# Reading the interface of an archease minibinder

The starting design is a 64-residue minibinder that meets its target, an archaeal archease domain-containing protein, with a helix and three strands.

Target sequence: MLPVNVFYKQKMQHTLQSTARPYVPDWMKSLGRCKYPKGEIMSSWPFGTTADIGLRVFSSSPEGVLKEAVLGMQNILLSAAEFDLPWHHSQWNIGKDDWDRMLVKVLEETLYRAEIHNEWVVDISFMLGKQLHCQVAWVDASEVEREVEIKAITRHDLQVRELGAAEQISSPYPEVPDIIGPGWIADVVFDI

Starting binder: SQKELKKKVLKEIKEKSGDMDWEAMPKKQRGKYYVALFVFNDEKSKIYLFELDLDKEEMKLVEE

The binder's helix rests against target W27. Its first strand runs along target G32 to C34 and reaches toward target W87, while its second and third strands cover a target sheet bearing H89, Q91, H133 and Q135.

All structures and binding effects here are computed predictions, not laboratory measurements. Each mutant is compared with the parent sequence, meaning the best design so far.

## L5N

Q: L5, in the binder's helix, lies against target W27. If we make L5N, do we lose affinity?

A: Yes, predicted affinity falls sharply, and the mutant has no reliable placement on the target. A small polar amide is probably a poor replacement for leucine against a tryptophan ring.

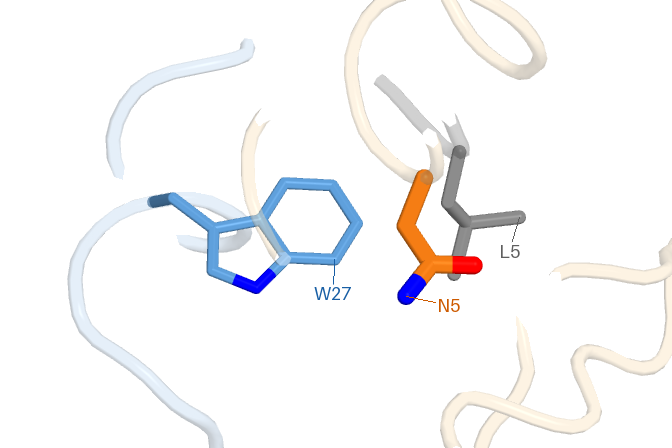
L5N beside target W27, with the old side chain in gray, the new one in orange and the target in blue. Here and below, any dashes link polar atoms that lie close in one sampled model; only those that persist from model to model count as bonds in the text.

## R30S/F40Y

Q: Binder loop residue R30 hydrogen-bonds to the backbone of target D84, and second-strand F40 touches target Q91, M127, H133 and Q135. What does R30S/F40Y do to the interaction?

A: It greatly loosens the modelled interaction. S30 still bonds to target D84, but Y40 loses target Q91. The added hydroxyl may fit poorly, though either substitution could be responsible.

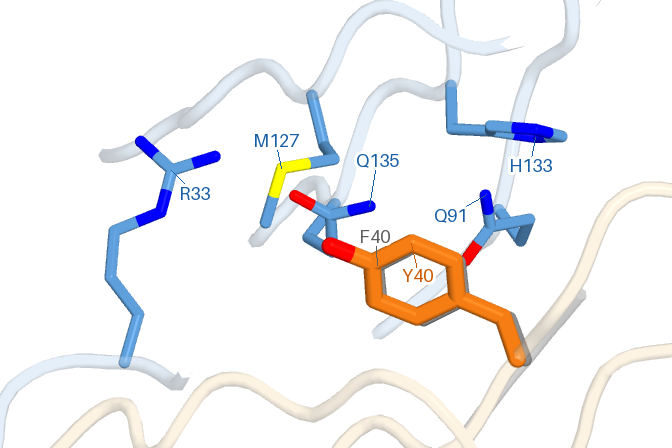
F40Y among target Q91, M127, H133 and Q135.

## K27Y

Q: K27, on the binder's first strand, leans on target W87. What would you expect from K27Y?

A: Expect stronger binding, probably. Y27 touches both target W87 and H89, and binder Q29 gains a bond to the W87 backbone. A ring seems to suit this aromatic patch, outweighing contacts lost by binder M25 and P26. K27Y joins the parent sequence.

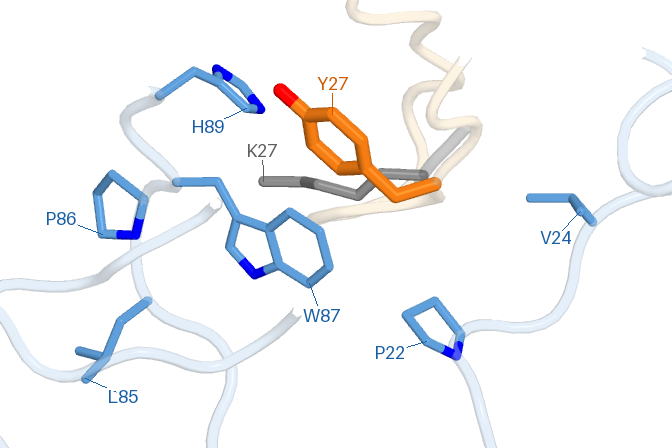
K27Y near target P86, W87 and H89.

## I47H

Q: I47, on the binder's third strand, covers target H89 and S90. Can I order I47H without worrying about losing binding?

A: No, predicted binding drops steeply. H47 keeps target H89 but leaves S90. A flat, polar ring may fill this space less well than branched, hydrophobic isoleucine.

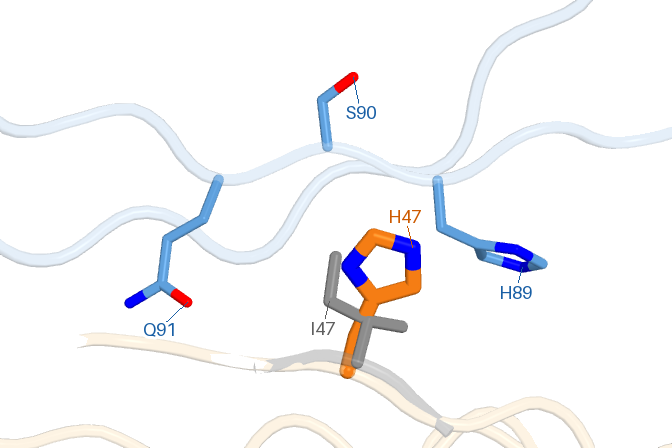
I47H beside target H89, S90 and Q91.

## R30E

Q: In the parent sequence, binder R30 hydrogen-bonds with target D84 and touches target P86. Is the R30E version a better binder?

A: No, it is predicted to be poorer. E30 keeps only its backbone bond to target D84. Losing the other contacts and placing a negative charge near an aspartate could both contribute.

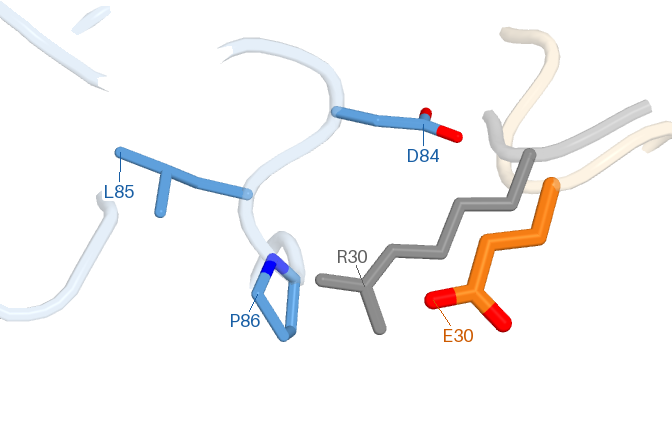
R30E beside target D84, L85 and P86.

## A36Y

Q: A36, on the binder's second strand, sits against target H89. Does A36Y help, hurt or make no difference?

A: It hurts predicted binding badly, and no convincing complex emerges. There is probably too little room for tyrosine where a methyl group sat.

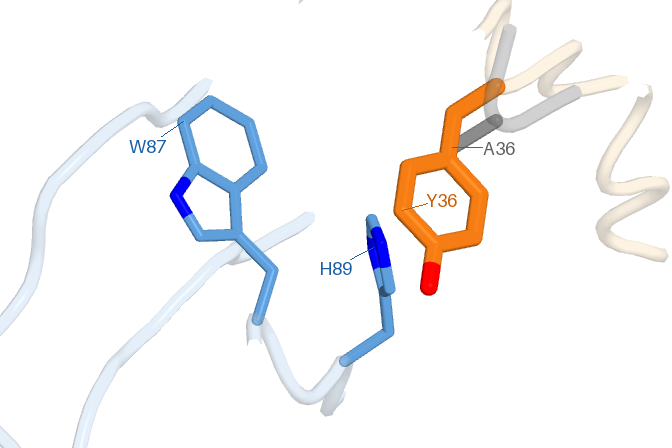
A36Y near target W87 and H89.

## A36S

Q: Serine is much closer in size to the alanine facing target H89. If we make A36S, do we lose affinity?

A: Yes, computed affinity falls a long way, although S36 touches target H89 and hydrogen-bonds to it. That bond may not repay the cost of stripping water from the hydroxyl. Together, the two mutants suggest this position needs to be both small and nonpolar.

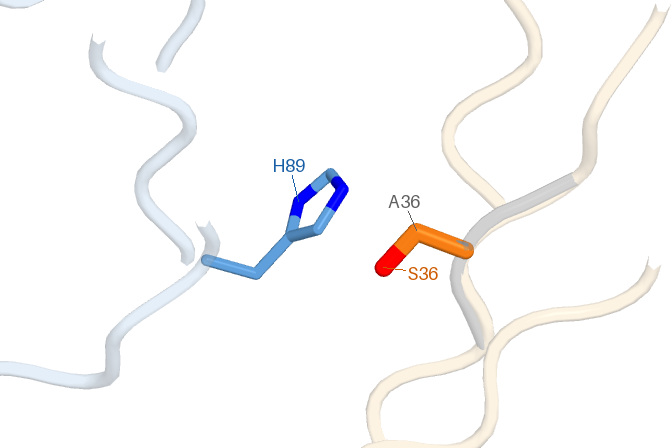
A36S beside target H89.

## N41H

Q: Binder loop residue N41 only grazes target H133. What does N41H do to the interaction?

A: It loosens the predicted interaction considerably. H41 finds no lasting partner, binder F38 loses target H89, and binder F40 loses target Q91, though hydrogen bonds appear elsewhere. The loop may help position the adjoining strand, but this residue's own contacts don't explain the loss.

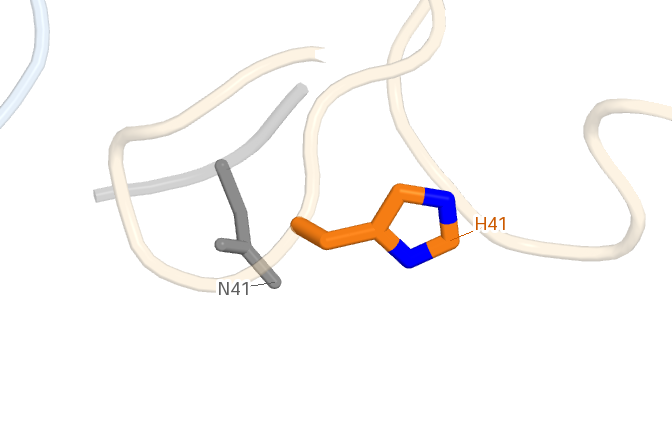
N41H on the binder, with no target residue close enough to draw.

## K6I/W22T

Q: The binder's helical K6 touches target W27. Its first-strand W22 lies along target G32 to C34, pairing backbones with C34. What would you expect from K6I/W22T?

A: Expect much weaker binding. The binder shifts, I6 has no consistent contact, and T22 only brushes target M127. Binder Q2 and L5 also leave target W27. The large tryptophan may help hold the alignment, but the two effects can't be separated.

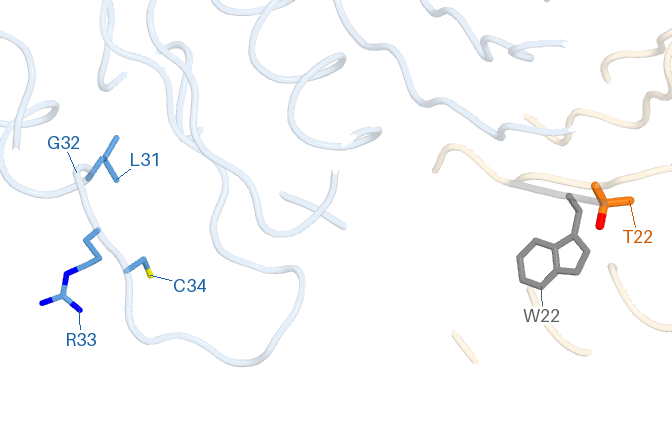
W22T beside target L31, G32, R33 and C34.

## L5F/M25F

Q: Binder L5 meets target W27, and first-strand M25 meets target D123 and Q135. Can I order L5F/M25F and count on keeping binding?

A: No, binding is predicted to drop. F5 stays on target W27, and F25 adds target I124, S125 and A137, but binder Q2 and R30 each lose hydrogen bonding. The rigid rings may nudge other residues out of place, so touching more of the target is no guarantee of a better fit.

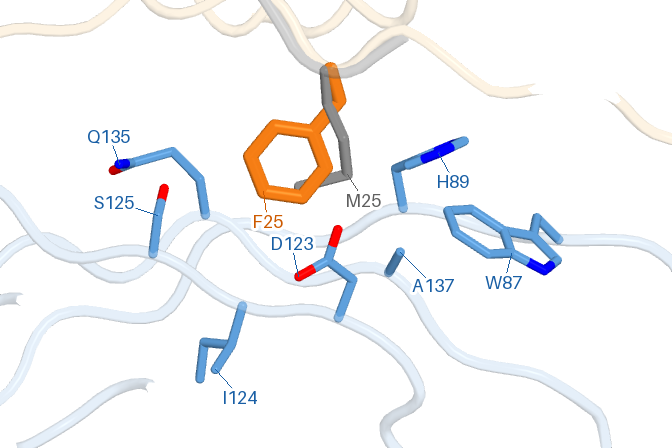
M25F among target D123, I124, S125, Q135 and A137.

## E23K/F38Q

Q: The binder's first-strand E23 forms a salt bridge with target R33, bonds to S125 and touches Q135. Its second-strand F38 covers target H89 and Q135. Is E23K/F38Q a better binder than the parent sequence?

A: No, it is predicted to be far poorer, with no dependable bound arrangement. Lysine could repel target R33, and glutamine gives up an aromatic surface. Either might be enough.

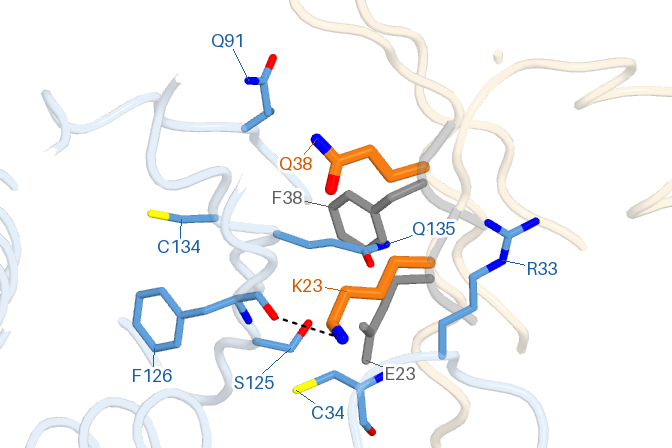
E23K/F38Q near target R33, Q91, S125 and Q135.

## F38M/F40H

Q: Binder F38 and F40 together span target H89, Q91, M127, H133 and Q135. How does F38M/F40H rate: helpful, harmful or neutral?

A: Very harmful to predicted binding. M38 finds new neighbours but leaves target H89, while H40 keeps only target M127 and H133. Binder D21 also loses its salt bridge to target K35. This sheet seems to prefer the hydrophobic pair of phenyl rings.

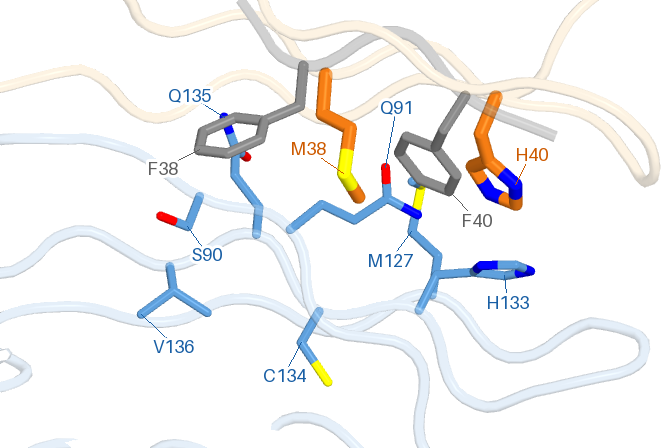
F38M/F40H against target Q91, M127, H133 and Q135.

## R30K

Q: Binder R30 contacts the target loop at D84 and P86. If we make R30K, do we lose affinity?

A: No, predicted affinity is about the same. K30 lies against target D84 and keeps its backbone bond there. Set beside R30E, this suggests that a long, positive side chain suits the spot. The parent sequence retains R30.

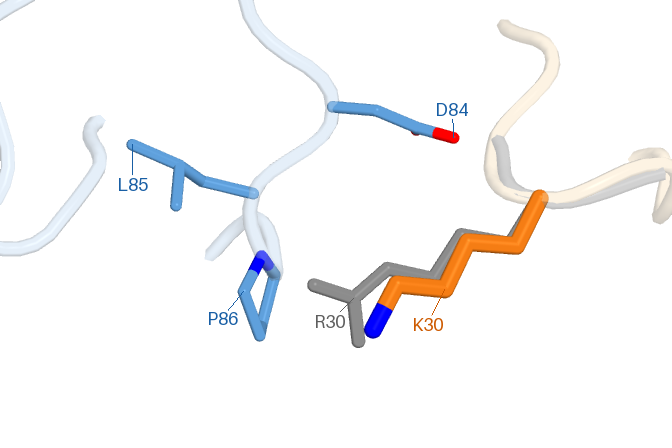
R30K beside target D84, L85 and P86.

## Q2G/E23Q

Q: Q2, near the binder's N-terminus, touches and hydrogen-bonds to target W27, while binder E23 pairs with target R33 and bonds to S125. What does Q2G/E23Q do to the interaction?

A: It tightens the modelled interaction, and both substitutions enter the parent sequence. G2 hardly reaches target W27. Q23 trades the salt bridge for a bond to the backbone of target R33, and binder W22 and K6 gain bonds to target R33 and S30, respectively. These may outweigh the losses, which include binder D21's salt bridge, but neither substitution can take sole credit.

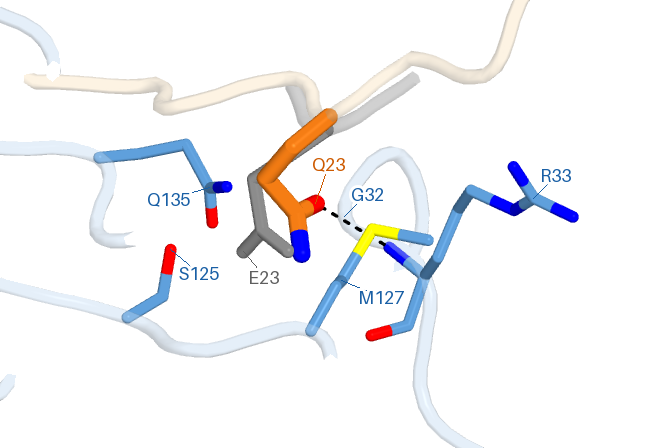
E23Q among target G32, R33, S125 and Q135.

## P26Y/Y27H

Q: On the binder's first strand, P26 touches target M28, and Y27 touches target W87 and H89. What would you expect from P26Y/Y27H?

A: Expect weaker binding. Y26 adds target V24 and K29, but H27 loses target H89, and binder Q23 leaves target R33. The smaller ring at 27 or the loss of proline's stiffness might be responsible.

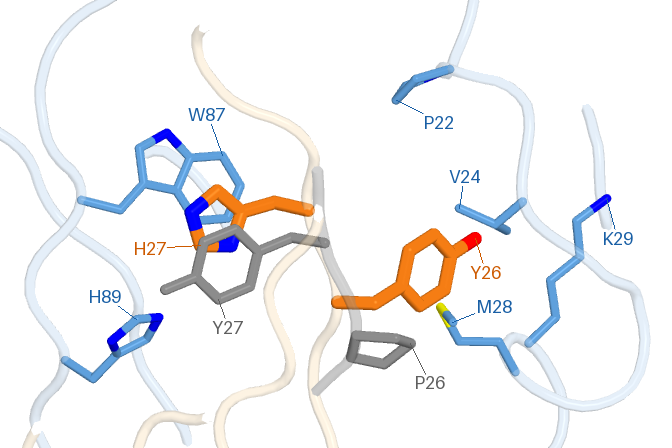
P26Y/Y27H near target V24, M28, K29, W87 and H89.

## Q23Y

Q: Binder Q23 touches target R33 and Q135 and bonds to the R33 backbone. Can I order Q23Y without worrying about binding?

A: Yes, binding is predicted to hold steady. Y23 spreads over target G32, R33, S125 and Q135, and binder D21 regains its salt bridge, perhaps offsetting lost hydrogen bonds. The parent sequence keeps Q23.

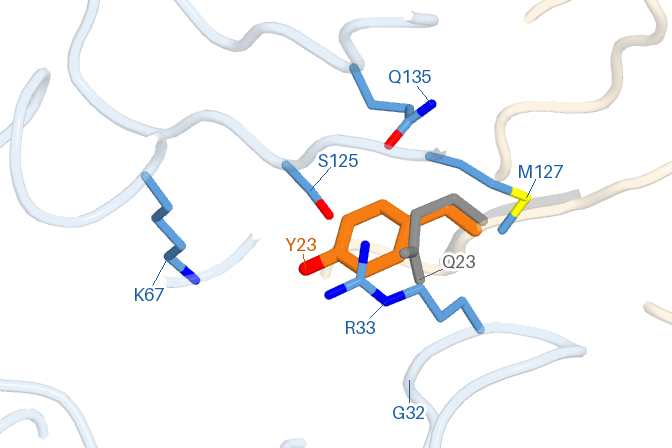
Q23Y among target G32, R33, S125 and Q135.

## V9Y/W22V

Q: The binder's helical V9 touches target L31, while its W22 lies against and bonds to target R33. Is the V9Y/W22V version a better binder?

A: No, it is a poorer one in the prediction. Y9 makes no stable contact, V22 pairs backbones with target K35, and the binder shifts so that its L10 and I13 replace L5 and K6 on target W27. Both mutants that replace W22 move the binder, hinting at an anchoring role, but both also alter the helix.

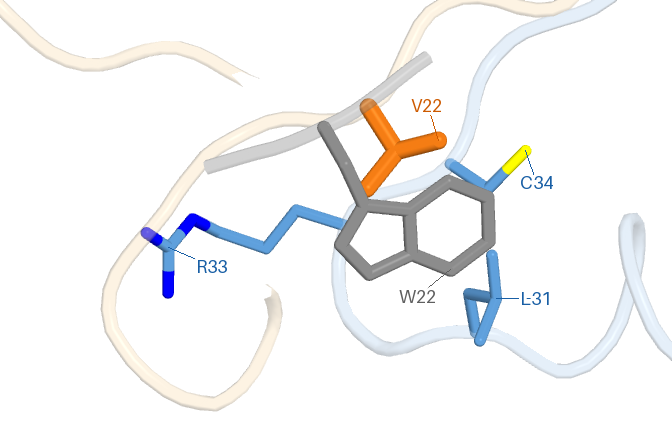
W22V near target L31, R33 and C34, with the old binder overlaid on the new pose.

## L52S

Q: L52, on the binder's third strand, touches target M28. Does L52S help, hurt or come out neutral?

A: Neutral, by prediction. S52 has no regular partner, and binder K6 loses its bond to target S30. The leucine may be dispensable because binder P26 and Y33 also cover target M28. The parent sequence is unchanged.

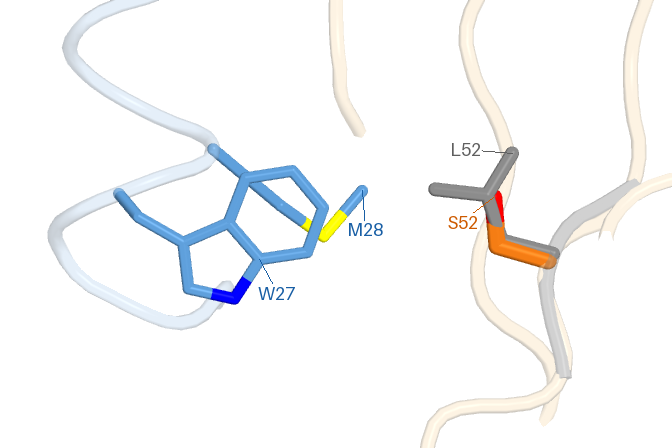
L52S near target W27 and M28.

## The resulting design

The best design carries Q2G/E23Q/K27Y. It is predicted to bind far better than the start, with a confidently modelled interface.

Final binder: SGKELKKKVLKEIKEKSGDMDWQAMPYKQRGKYYVALFVFNDEKSKIYLFELDLDKEEMKLVEE

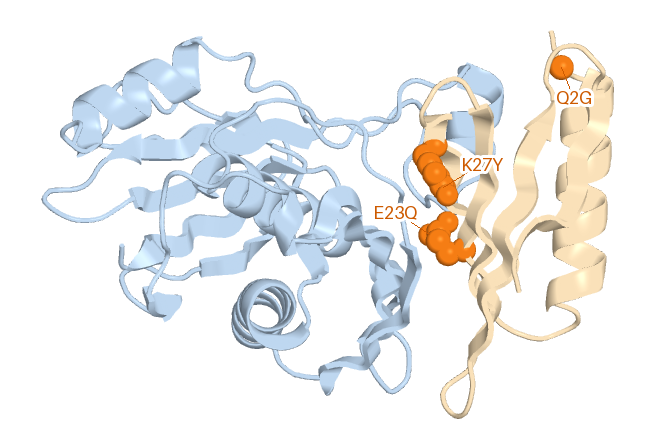
The whole final complex, with the target pale blue, the binder pale orange and the substituted side chains as orange spheres.

## What this target wants

The predictions favor a close, nonpolar fit over the target sheet around H89 and Q135: a tiny alanine at binder position 36, phenylalanines at 38 and 40, and isoleucine at 47. Every mutant that adds polarity here fares much worse, as does replacing the neighbouring binder N41 with histidine.

Around that core, they favor tyrosine at binder position 27 against target W87 and H89, and arginine or lysine at 30, avoiding a negative charge near target D84. With glycine at binder position 2, either glutamine or tyrosine at 23 serves beside target R33 without a salt bridge.

Along target W27 to R33, the predictions support keeping the binder's hydrophobic L5 and, on the less direct evidence of paired substitutions, K6, V9 and W22. Binder position 52 tolerates serine. Avoid adding bulk merely to reach more of the target: the mutants with larger rings at binder positions 25 and 26 gain local contacts yet are predicted to bind less well.